Mutating a nanobody against ribosomal protein uL29

The target was large ribosomal subunit protein uL29 from Myxococcota: MKPEDIRGNTVEELAVLEGDLRRRLWKARFDNHTNQLDDTSTIQKLRRDLARVKTILTERRVEAANKE

The starting nanobody, numbered sequentially along its chain, was: QVQLQESGGGLVQAGGSLRLSCAASGRTIEDYVMGWFRQAPGKEREFVATILPSGVPLYYTDSVKGRFTISRDNAKNTVYLQMNSLKPDDTAVYYCAATSDPLRSLREPEGYDYWGQGTQVTVSS

The predicted pose of the binder on its target:
């Protein structure tokens, strides 16, 4: 997957995606604490994905501020 | 390992409505991004809509906004496409698709790992 694909999303779309990843990360952490998570690498993947989305959102906020 | 089967297609008059269903088996889809695509004769598969695991729709192609609604029922392991105000241009084979990676190119067929066999929707005037 190419990084440019994620960057093709609007701020609104990225915010929706962020919310979904945060909820899934919470669920994965909960499942891990209750021994229901079969693949603990799921948490690390969700953390990486969430961080990537948050980085792009920050870049968009900076870009918007620069165009003022 | 996910098997997808679409249903609910058929012949409908312009202005009418249809509800497509995509039943999943083999695994639950609660952690999958689900999407709908369509293919008219002689054309490439076209993106229609995507829904996140949480049940929040993420994308709609512009030509269906306000007319189509994607939804899911994880308890029934099923995804739906409610199609209202149908036009002859909506005539196509509709495909259900799934992926577990929401950071892929979800508006492109290459972003999805699992596919159904399709259901025909025909809209007549």
């Amino acid at each position: 997957m190419k990084p440019e694909d994620i960057r093709g999303n609007t701020v609104e779309e990225l915010a929706v995606l962020e919310g979904d990843l945060r909820r899934r990360l919470w669920k994965a952490r909960f499942d891990n604490h209750t021994n229901q998570l079969d693949d603990t690498s799921t948490i690390q993947k969700l953390r990486r994905d969430l961080a990537r989305v948050k980085t792009i959102l920050t870049e968009r906020r900076v870009e918007a501020a620069n165009k003022e | 390992q996910v098997q997808l089967q679409e249903s609910g297609g058929g012949l409908v008059q312009a202005g009418g409505s249809l509800r497509l269903s995509c039943a999943a088996s083999g695994r639950t889809i609660e952690d999958y991004v689900m999407g709908w695509f369509r293919q008219a004769p002689g054309k490439e598969r076209e993106f229609v809509a995507t829904i996140l695991p949480s049940g929040v729709p993420l994308y709609y192609t512009d030509s269906v906004k306000g007319r189509f609604t994607i939804s899911r029922d994880n308890a029934k392991n099923t995804v739906y496409l409610q199609m209202n105000s149908l036009k002859p241009d909506d005539t196509a084979v509709y495909y259900c698709a799934a992926t577990s990676d929401p950071l892929r190119s979800l508006r492109e067929p290459e972003g999805y790992d699992y596919w159904g066999q399709g259901t025909q929707v025909t809209v007549s005037s």

All structures and outcomes here were computed by a structure prediction model, and none was measured in a laboratory.

The first step was L103→Y, in the binder's CDR3. L103 had rested against the target's M1, I6, L17 and D49. The variant's predicted affinity sank far below that of the parent sequence, and the mutation was dropped. No reliable bound arrangement emerged for the tyrosine. A site that accommodates leucine's flexible hydrocarbon side chain may have had no room for a long, rigid ring ending in a hydroxyl.

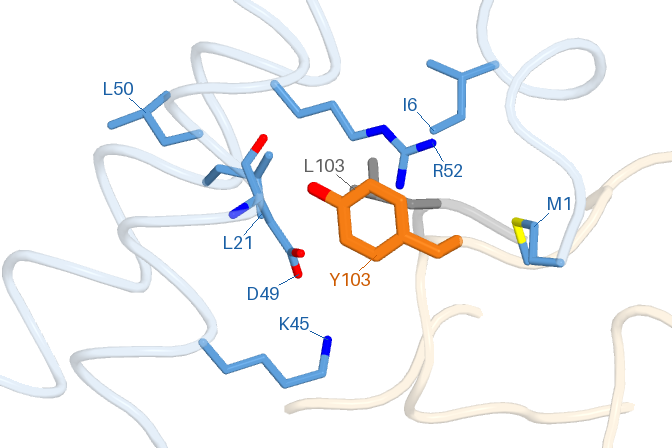
L103→Y laid onto the earlier design's pose near target M1, I6, K45 and D49, with the old side chain gray, the new one orange and target residues blue. The close-ups each come from a single predicted structure, whose polar contacts are dashed; a bond that most other predictions lack is treated as absent in the text.

The second step combined P57→L and Y59→W in CDR2. P57 had only grazed the target's V16, while Y59 hydrogen-bonded to N9 and lay against N9 and E13. Upon these mutations, the modelled complex formed less readily, and neither was kept. The variant could not be placed with confidence. Tryptophan lacks tyrosine's hydroxyl, a plausible link to N9, but the effects of the two mutations could not be separated.

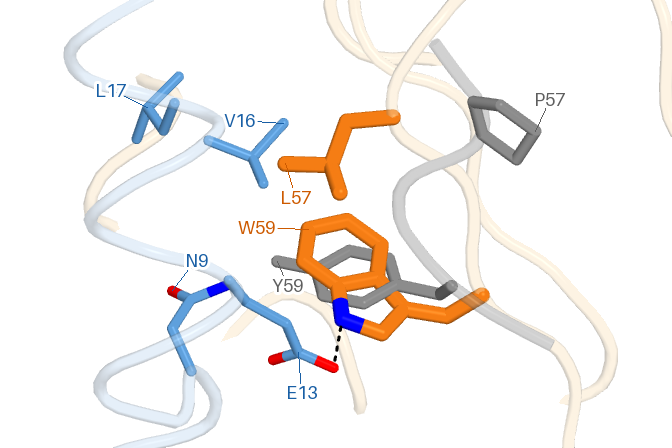
P57→L and Y59→W beside target N9, E13, V16 and L17.

The third step was V56→P, at a CDR2 position that leaned on the target's V16. Interaction with the target was predicted to be favoured, and this variant became the parent sequence. Proline retained the V16 contact, and the binder's nearby S54 gained a hydrogen bond to target R23. Replacing valine, which branches close to the backbone, may have let the loop settle more comfortably against the helix.

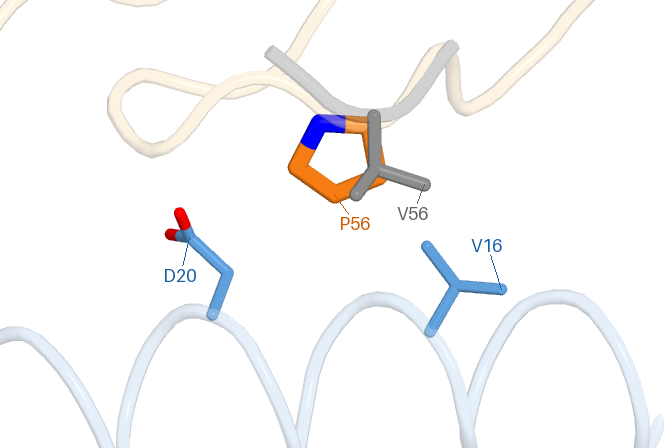
V56→P beside target V16 and D20.

The fourth step paired L52→V in CDR2 with L103→F in CDR3. L52 had covered the target's V16, L17 and D20, and L103 had met M1, I6, L17 and D49. Computed affinity fell well below the parent's, so both leucines stayed. The variant had no dependable position on the target. Valine may have been too short, or phenylalanine too bulky, and either could have disturbed the packing around target L17.

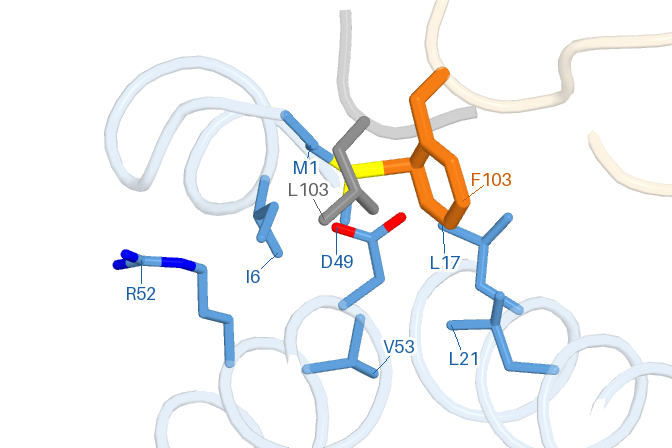
L103→F among target M1, I6, L17, L21, D49, R52 and V53.

The fifth step made V33→A in CDR1 and S54→T in CDR2. V33 had no persistent contact with the target, whereas S54 hydrogen-bonded to D20 and R23 and rested on R23. The complex was predicted to form more readily, and both mutations were carried forward. T54 preserved the hydrogen bonds, including one from its backbone to D20, and now lay against D20, R23 and R24. The binder's D31 also gained a salt bridge to R24. Threonine keeps serine's hydroxyl and adds a methyl group, which plausibly improved the fit. A33 stayed out of contact, but an indirect contribution from it could not be excluded.

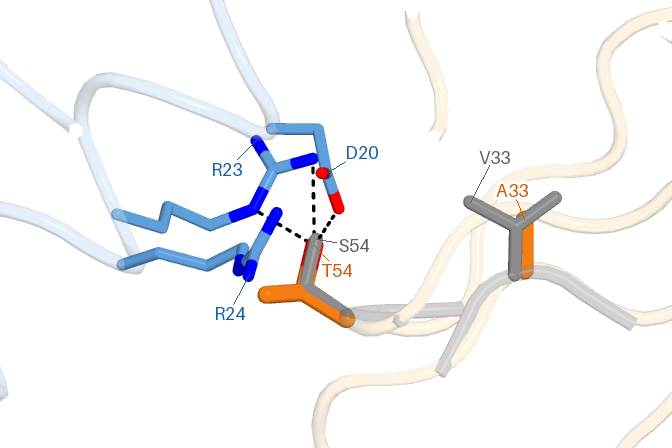
S54→T and V33→A, with target D20, R23 and R24.

The sixth step introduced P56→V and L103→S. P56 had sat on the target's V16, and L103 on M1, I6, L17, D49 and now V53. In the prediction, interaction was strongly disfavoured, and the parent was retained. No convincing complex was obtained. A small polar serine would poorly cover a largely hydrophobic patch, but the return to valine also undid an earlier gain, so both may have contributed.

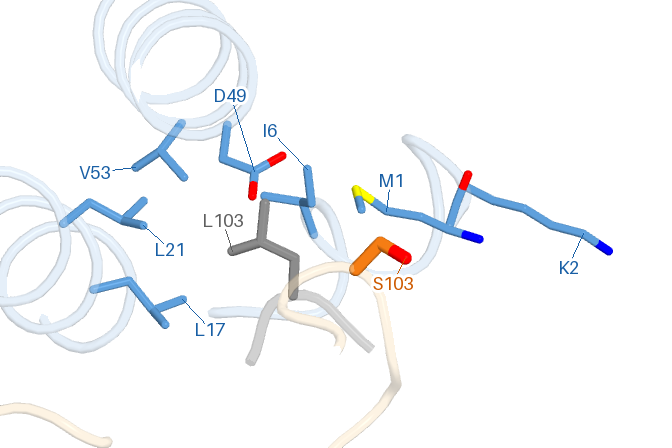
L103→S laid onto the earlier design's pose, near target M1, I6, L17, D49 and V53.

The seventh step was L103→G alone, removing the side chain that reached the target's M1, I6, L17, D49 and V53. Expected affinity dropped far beneath the parent's, and glycine was not adopted. G103 merely brushed M1 and D5. The binder's D101 traded its like-charge approach to target D49 for a salt bridge with K45, and its P102 met R24, while its D31 lost the bridge to R24. The new contacts evidently did not make up for the losses, which suggested that leucine anchored this loop.

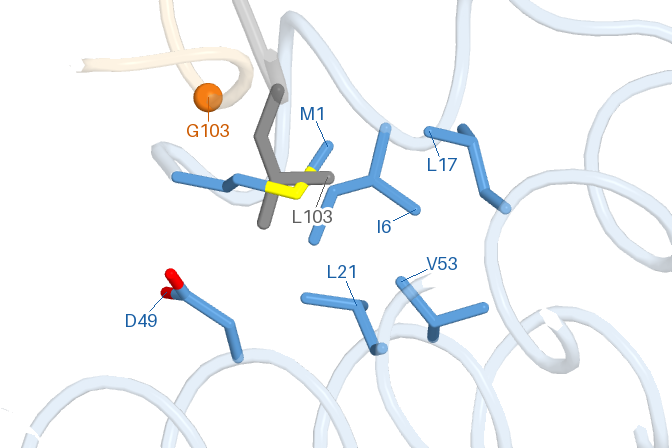
L103→G among target M1, I6, L17, L21, D49 and V53.

The eighth step was L58→P in CDR2, where leucine had stretched across the target's E13, V16 and L17. The modelled complex formed much less readily, and the mutation was discarded. Its geometry remained uncertain. Proline has less reach than leucine, lacks a backbone NH and restricts the chain, so it could have spoiled both the packing and the local backbone shape.

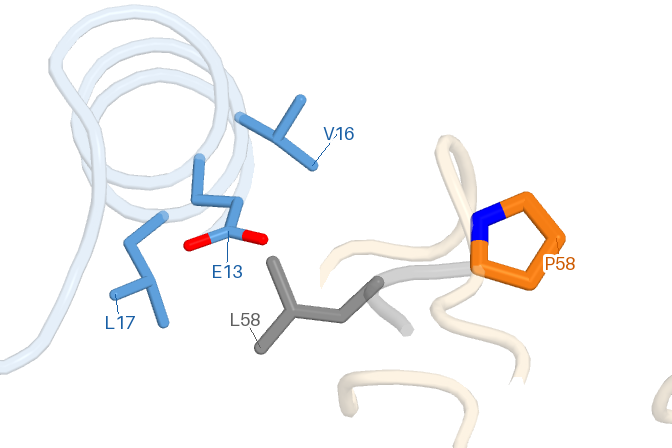
L58→P laid onto the earlier design's pose beside target E13, V16 and L17.

The ninth step was P56→A, changing the binder residue that rested on target V16. Predicted interaction was essentially unaffected, and the parent kept its proline. Alanine made only a glancing contact with V16. Neither close packing there nor proline's ring therefore seemed essential, and the earlier gain may have come mainly from removing valine.

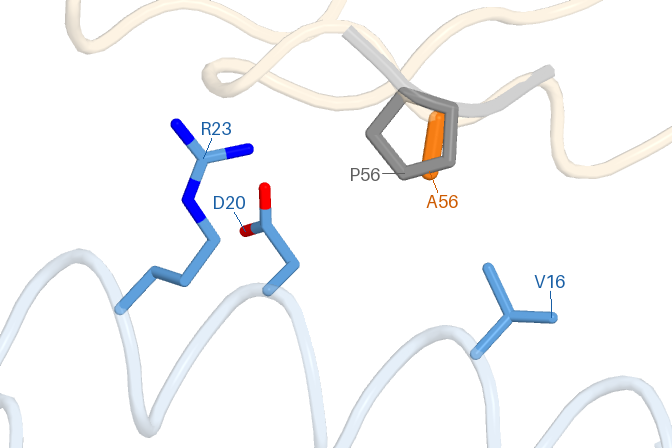
P56→A near target V16, D20 and R23.

The tenth step was G55→T, at a CDR2 glycine that only skimmed the target's D20. The variant's computed affinity was far lower than the parent's, so glycine remained. The model found no trustworthy placement. So faint a contact did not explain the loss. Glycine can adopt backbone angles that threonine resists, and this turn may have needed them to present the neighbouring T54.

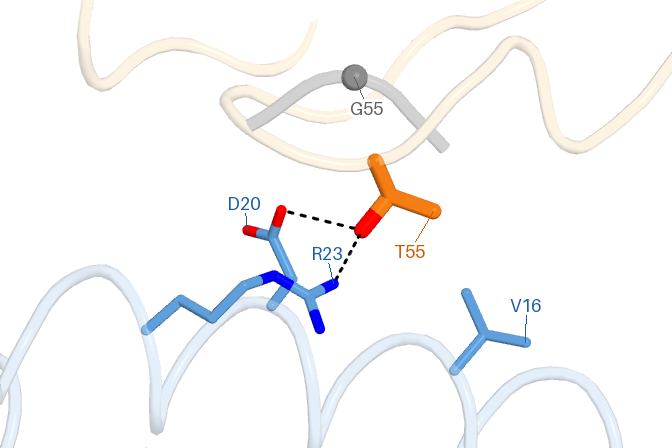
G55→T near target V16, D20 and R23.

The eleventh step was S105→D in CDR3. In the parent at this stage, serine lightly touched the target's D5. The complex was expected to form far less readily, and the mutation was set aside. D105 remained at the edge of D5, and the binder's L58 lost contact with target L17. Repulsion between the aspartates was a likely cause, perhaps shifting the binder enough to loosen packing elsewhere.

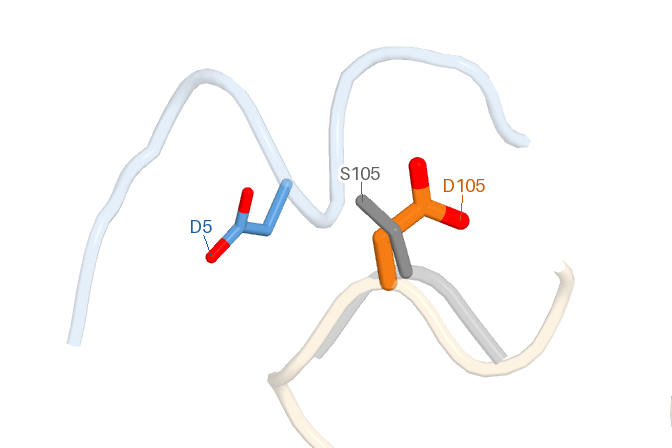
S105→D beside target D5.

The twelfth step joined D31→G with L103→A. The binder's D31 had formed a salt bridge with target R24, and L103 had nestled among M1, I6, L17, D49 and V53. Modelled interaction was heavily disfavoured, and neither mutation was kept. No well-defined binding mode appeared. A charge pair and most of a hydrophobic side chain had been removed together, so the importance of D31 alone remained unknown.

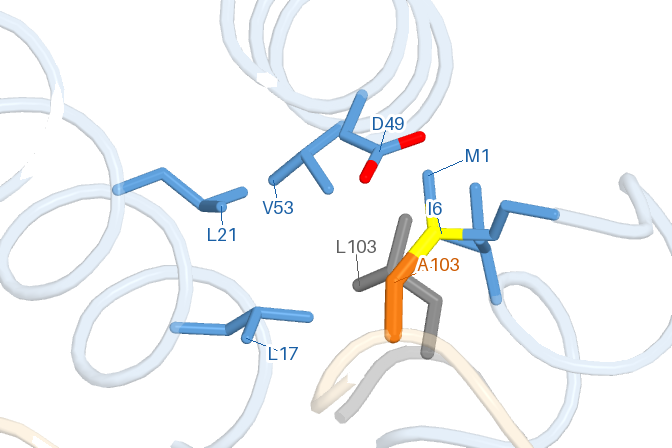
L103→A among target M1, I6, L17, L21, D49 and V53.

The thirteenth step made D31→F and T54→F. D31 had paired with the target's R24, while T54 hydrogen-bonded to D20 and R23 and lay against both, as well as R24. Predicted affinity sank far below the parent's, which was left unchanged. The variant could not be docked reliably. Phenylalanine offers neither a charge nor a hydroxyl, and large rings probably suited this charged surface poorly, although the blame could not be divided between them.

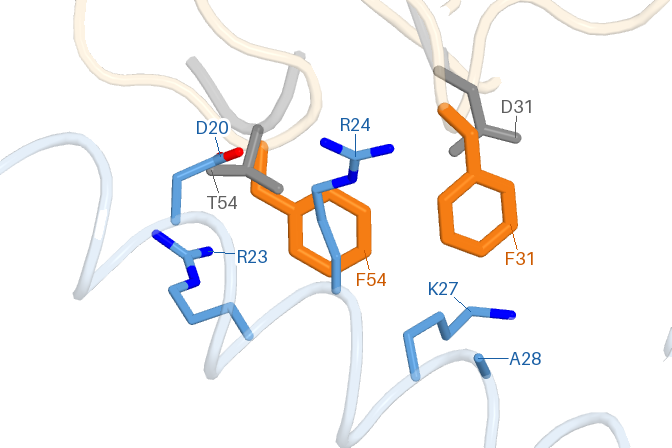
D31→F and T54→F near target D20, R23, R24, K27 and A28.

The fourteenth step was P57→V in CDR2, where proline had been in marginal contact with target V16. Upon this mutation, the computed complex formed more readily, and the variant became the parent sequence. Valine's contact with V16 was just as faint, so the contacts did not explain the gain. Relaxing the backbone next to P56 was one possibility.

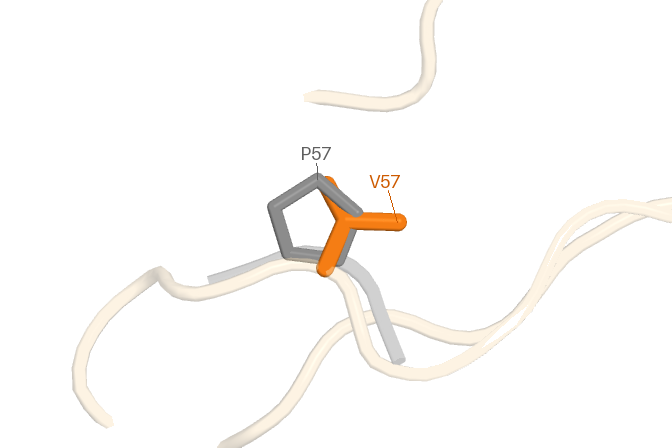
P57→V, with no target residue close enough to be drawn.

The fifteenth step was Y59→W on its own. The binder's tyrosine had hydrogen-bonded to target N9 and rested against E13. Interaction was predicted to be strongly disfavoured, and tyrosine stayed. Tryptophan still met E13, but the N9 bond disappeared, as did the contact between binder L58 and target L17. An aromatic ring was apparently not enough, and tyrosine's hydroxyl and narrower shape probably both mattered.

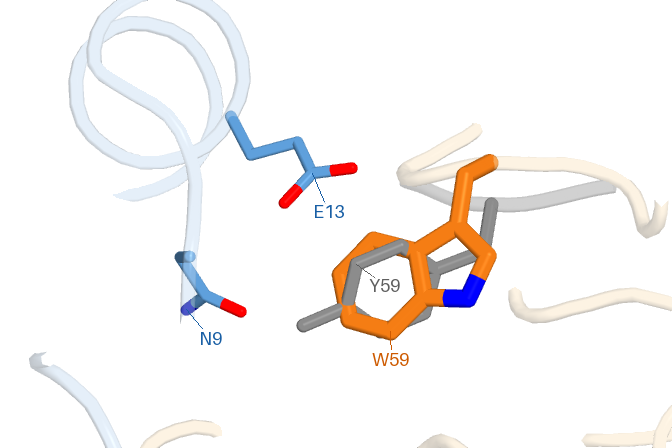
Y59→W beside target N9 and E13.

The sixteenth step was L103→I. In this parent, leucine touched the target's I6, L17, D49 and V53. Modelled affinity fell below the parent's, and the mutation was not kept. Isoleucine retained I6, L17 and D49 and reached M1, but lost V53. The two side chains are isomers, so the position of the branch probably mattered. The loss was milder than with tyrosine or glycine, consistent with a site that preferred an aliphatic group of this size.

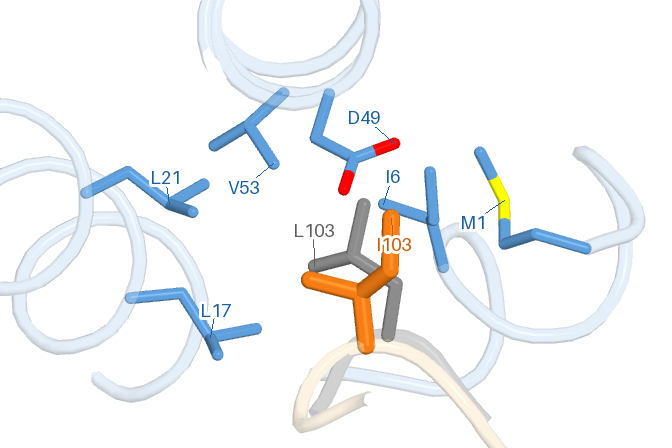
L103→I among target M1, I6, L17, L21, D49 and V53.

The seventeenth step combined L58→I in CDR2 and R104→A in CDR3. L58 had spanned the target's E13, V16 and L17, while R104 only grazed D5. The complex was predicted to form much less readily, and both mutations were dropped. No credible pose resulted. Isoleucine may have fitted the helix less well, or arginine may have helped through its charge or by supporting the loop. This step could not distinguish those explanations.

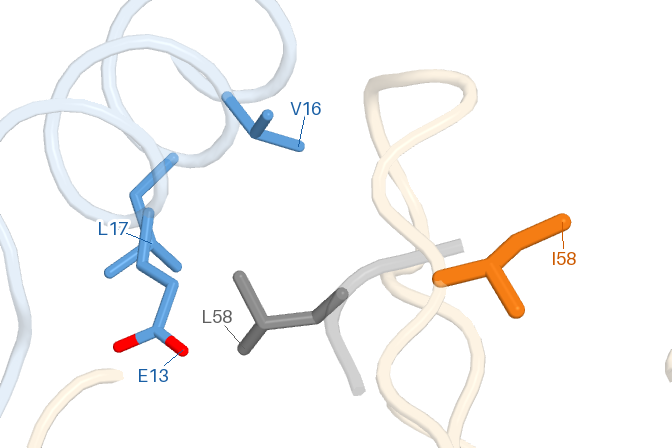
L58→I laid onto the earlier design's pose beside target E13, V16 and L17.

The eighteenth step made T54→S and P56→V, restoring the starting residues at both positions. T54 had hydrogen-bonded to the target's D20 and R23 and pressed against them and R24, and P56 had leaned on V16. Computed interaction was sharply disfavoured, and the parent stood. The model no longer settled on a complex. This supported the joint value of T54 and P56 in this sequence without revealing the share of each.

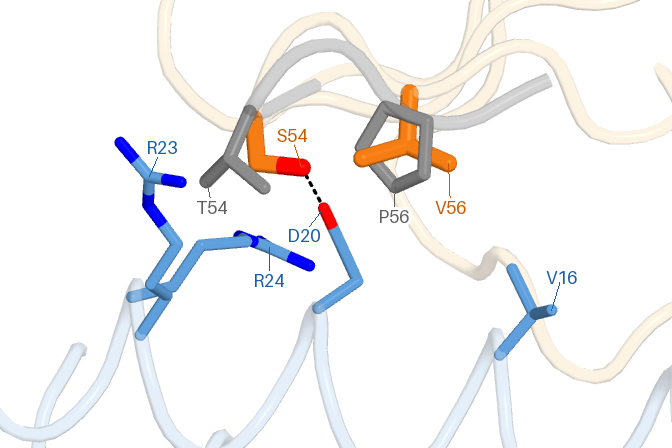
T54→S and P56→V near target V16, D20, R23 and R24.

The best design was the one from the fourteenth step, carrying V33→A, S54→T, V56→P and P57→V. It was predicted to bind far better than the starting nanobody, with moderate confidence in its interface.

Its sequence was: QVQLQESGGGLVQAGGSLRLSCAASGRTIEDYAMGWFRQAPGKEREFVATILPTGPVLYYTDSVKGRFTISRDNAKNTVYLQMNSLKPDDTAVYYCAATSDPLRSLREPEGYDYWGQGTQVTVSS

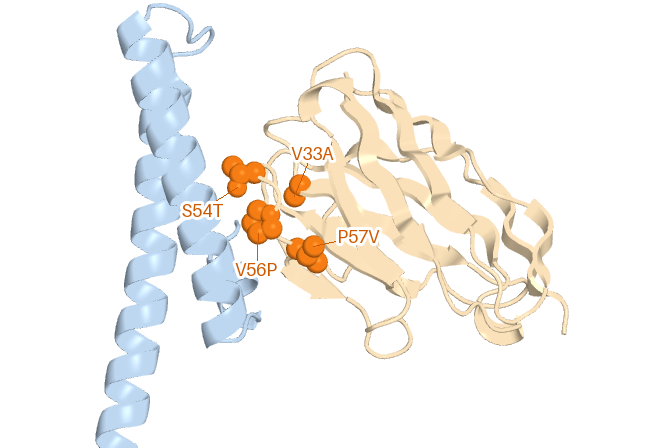
The whole final complex, with the target pale blue, the binder pale orange and side chains that differ from the start as orange spheres.

Overall, the predictions favoured a hydrophobic core bordered by well-matched polar groups. At binder position 103 they favoured leucine, set against target I6, L17, D49 and V53, while the binder's L52 and L58 covered V16 and L17. On the charged part of that helix, they favoured a small hydroxyl-bearing threonine at binder position 54, facing D20, R23 and R24. The surrounding CDR2 loop did best with glycine at 55, proline or alanine at 56, and valine at 57. At the rim, binder Y59 and S105 hydrogen-bonded to target N9 and D5, and binder D31 and R107 formed salt bridges with target R24 and E13, although neither bridge was tested in isolation.

The predictions argued against enlarging, shrinking or rebranching the binder's L103, and against threonine at 55, valine at 56, proline at 58, tryptophan at 59 and a negative charge at 105 beside target D5. They favoured keeping the central leucines intact and making modest changes to the CDR2 loop.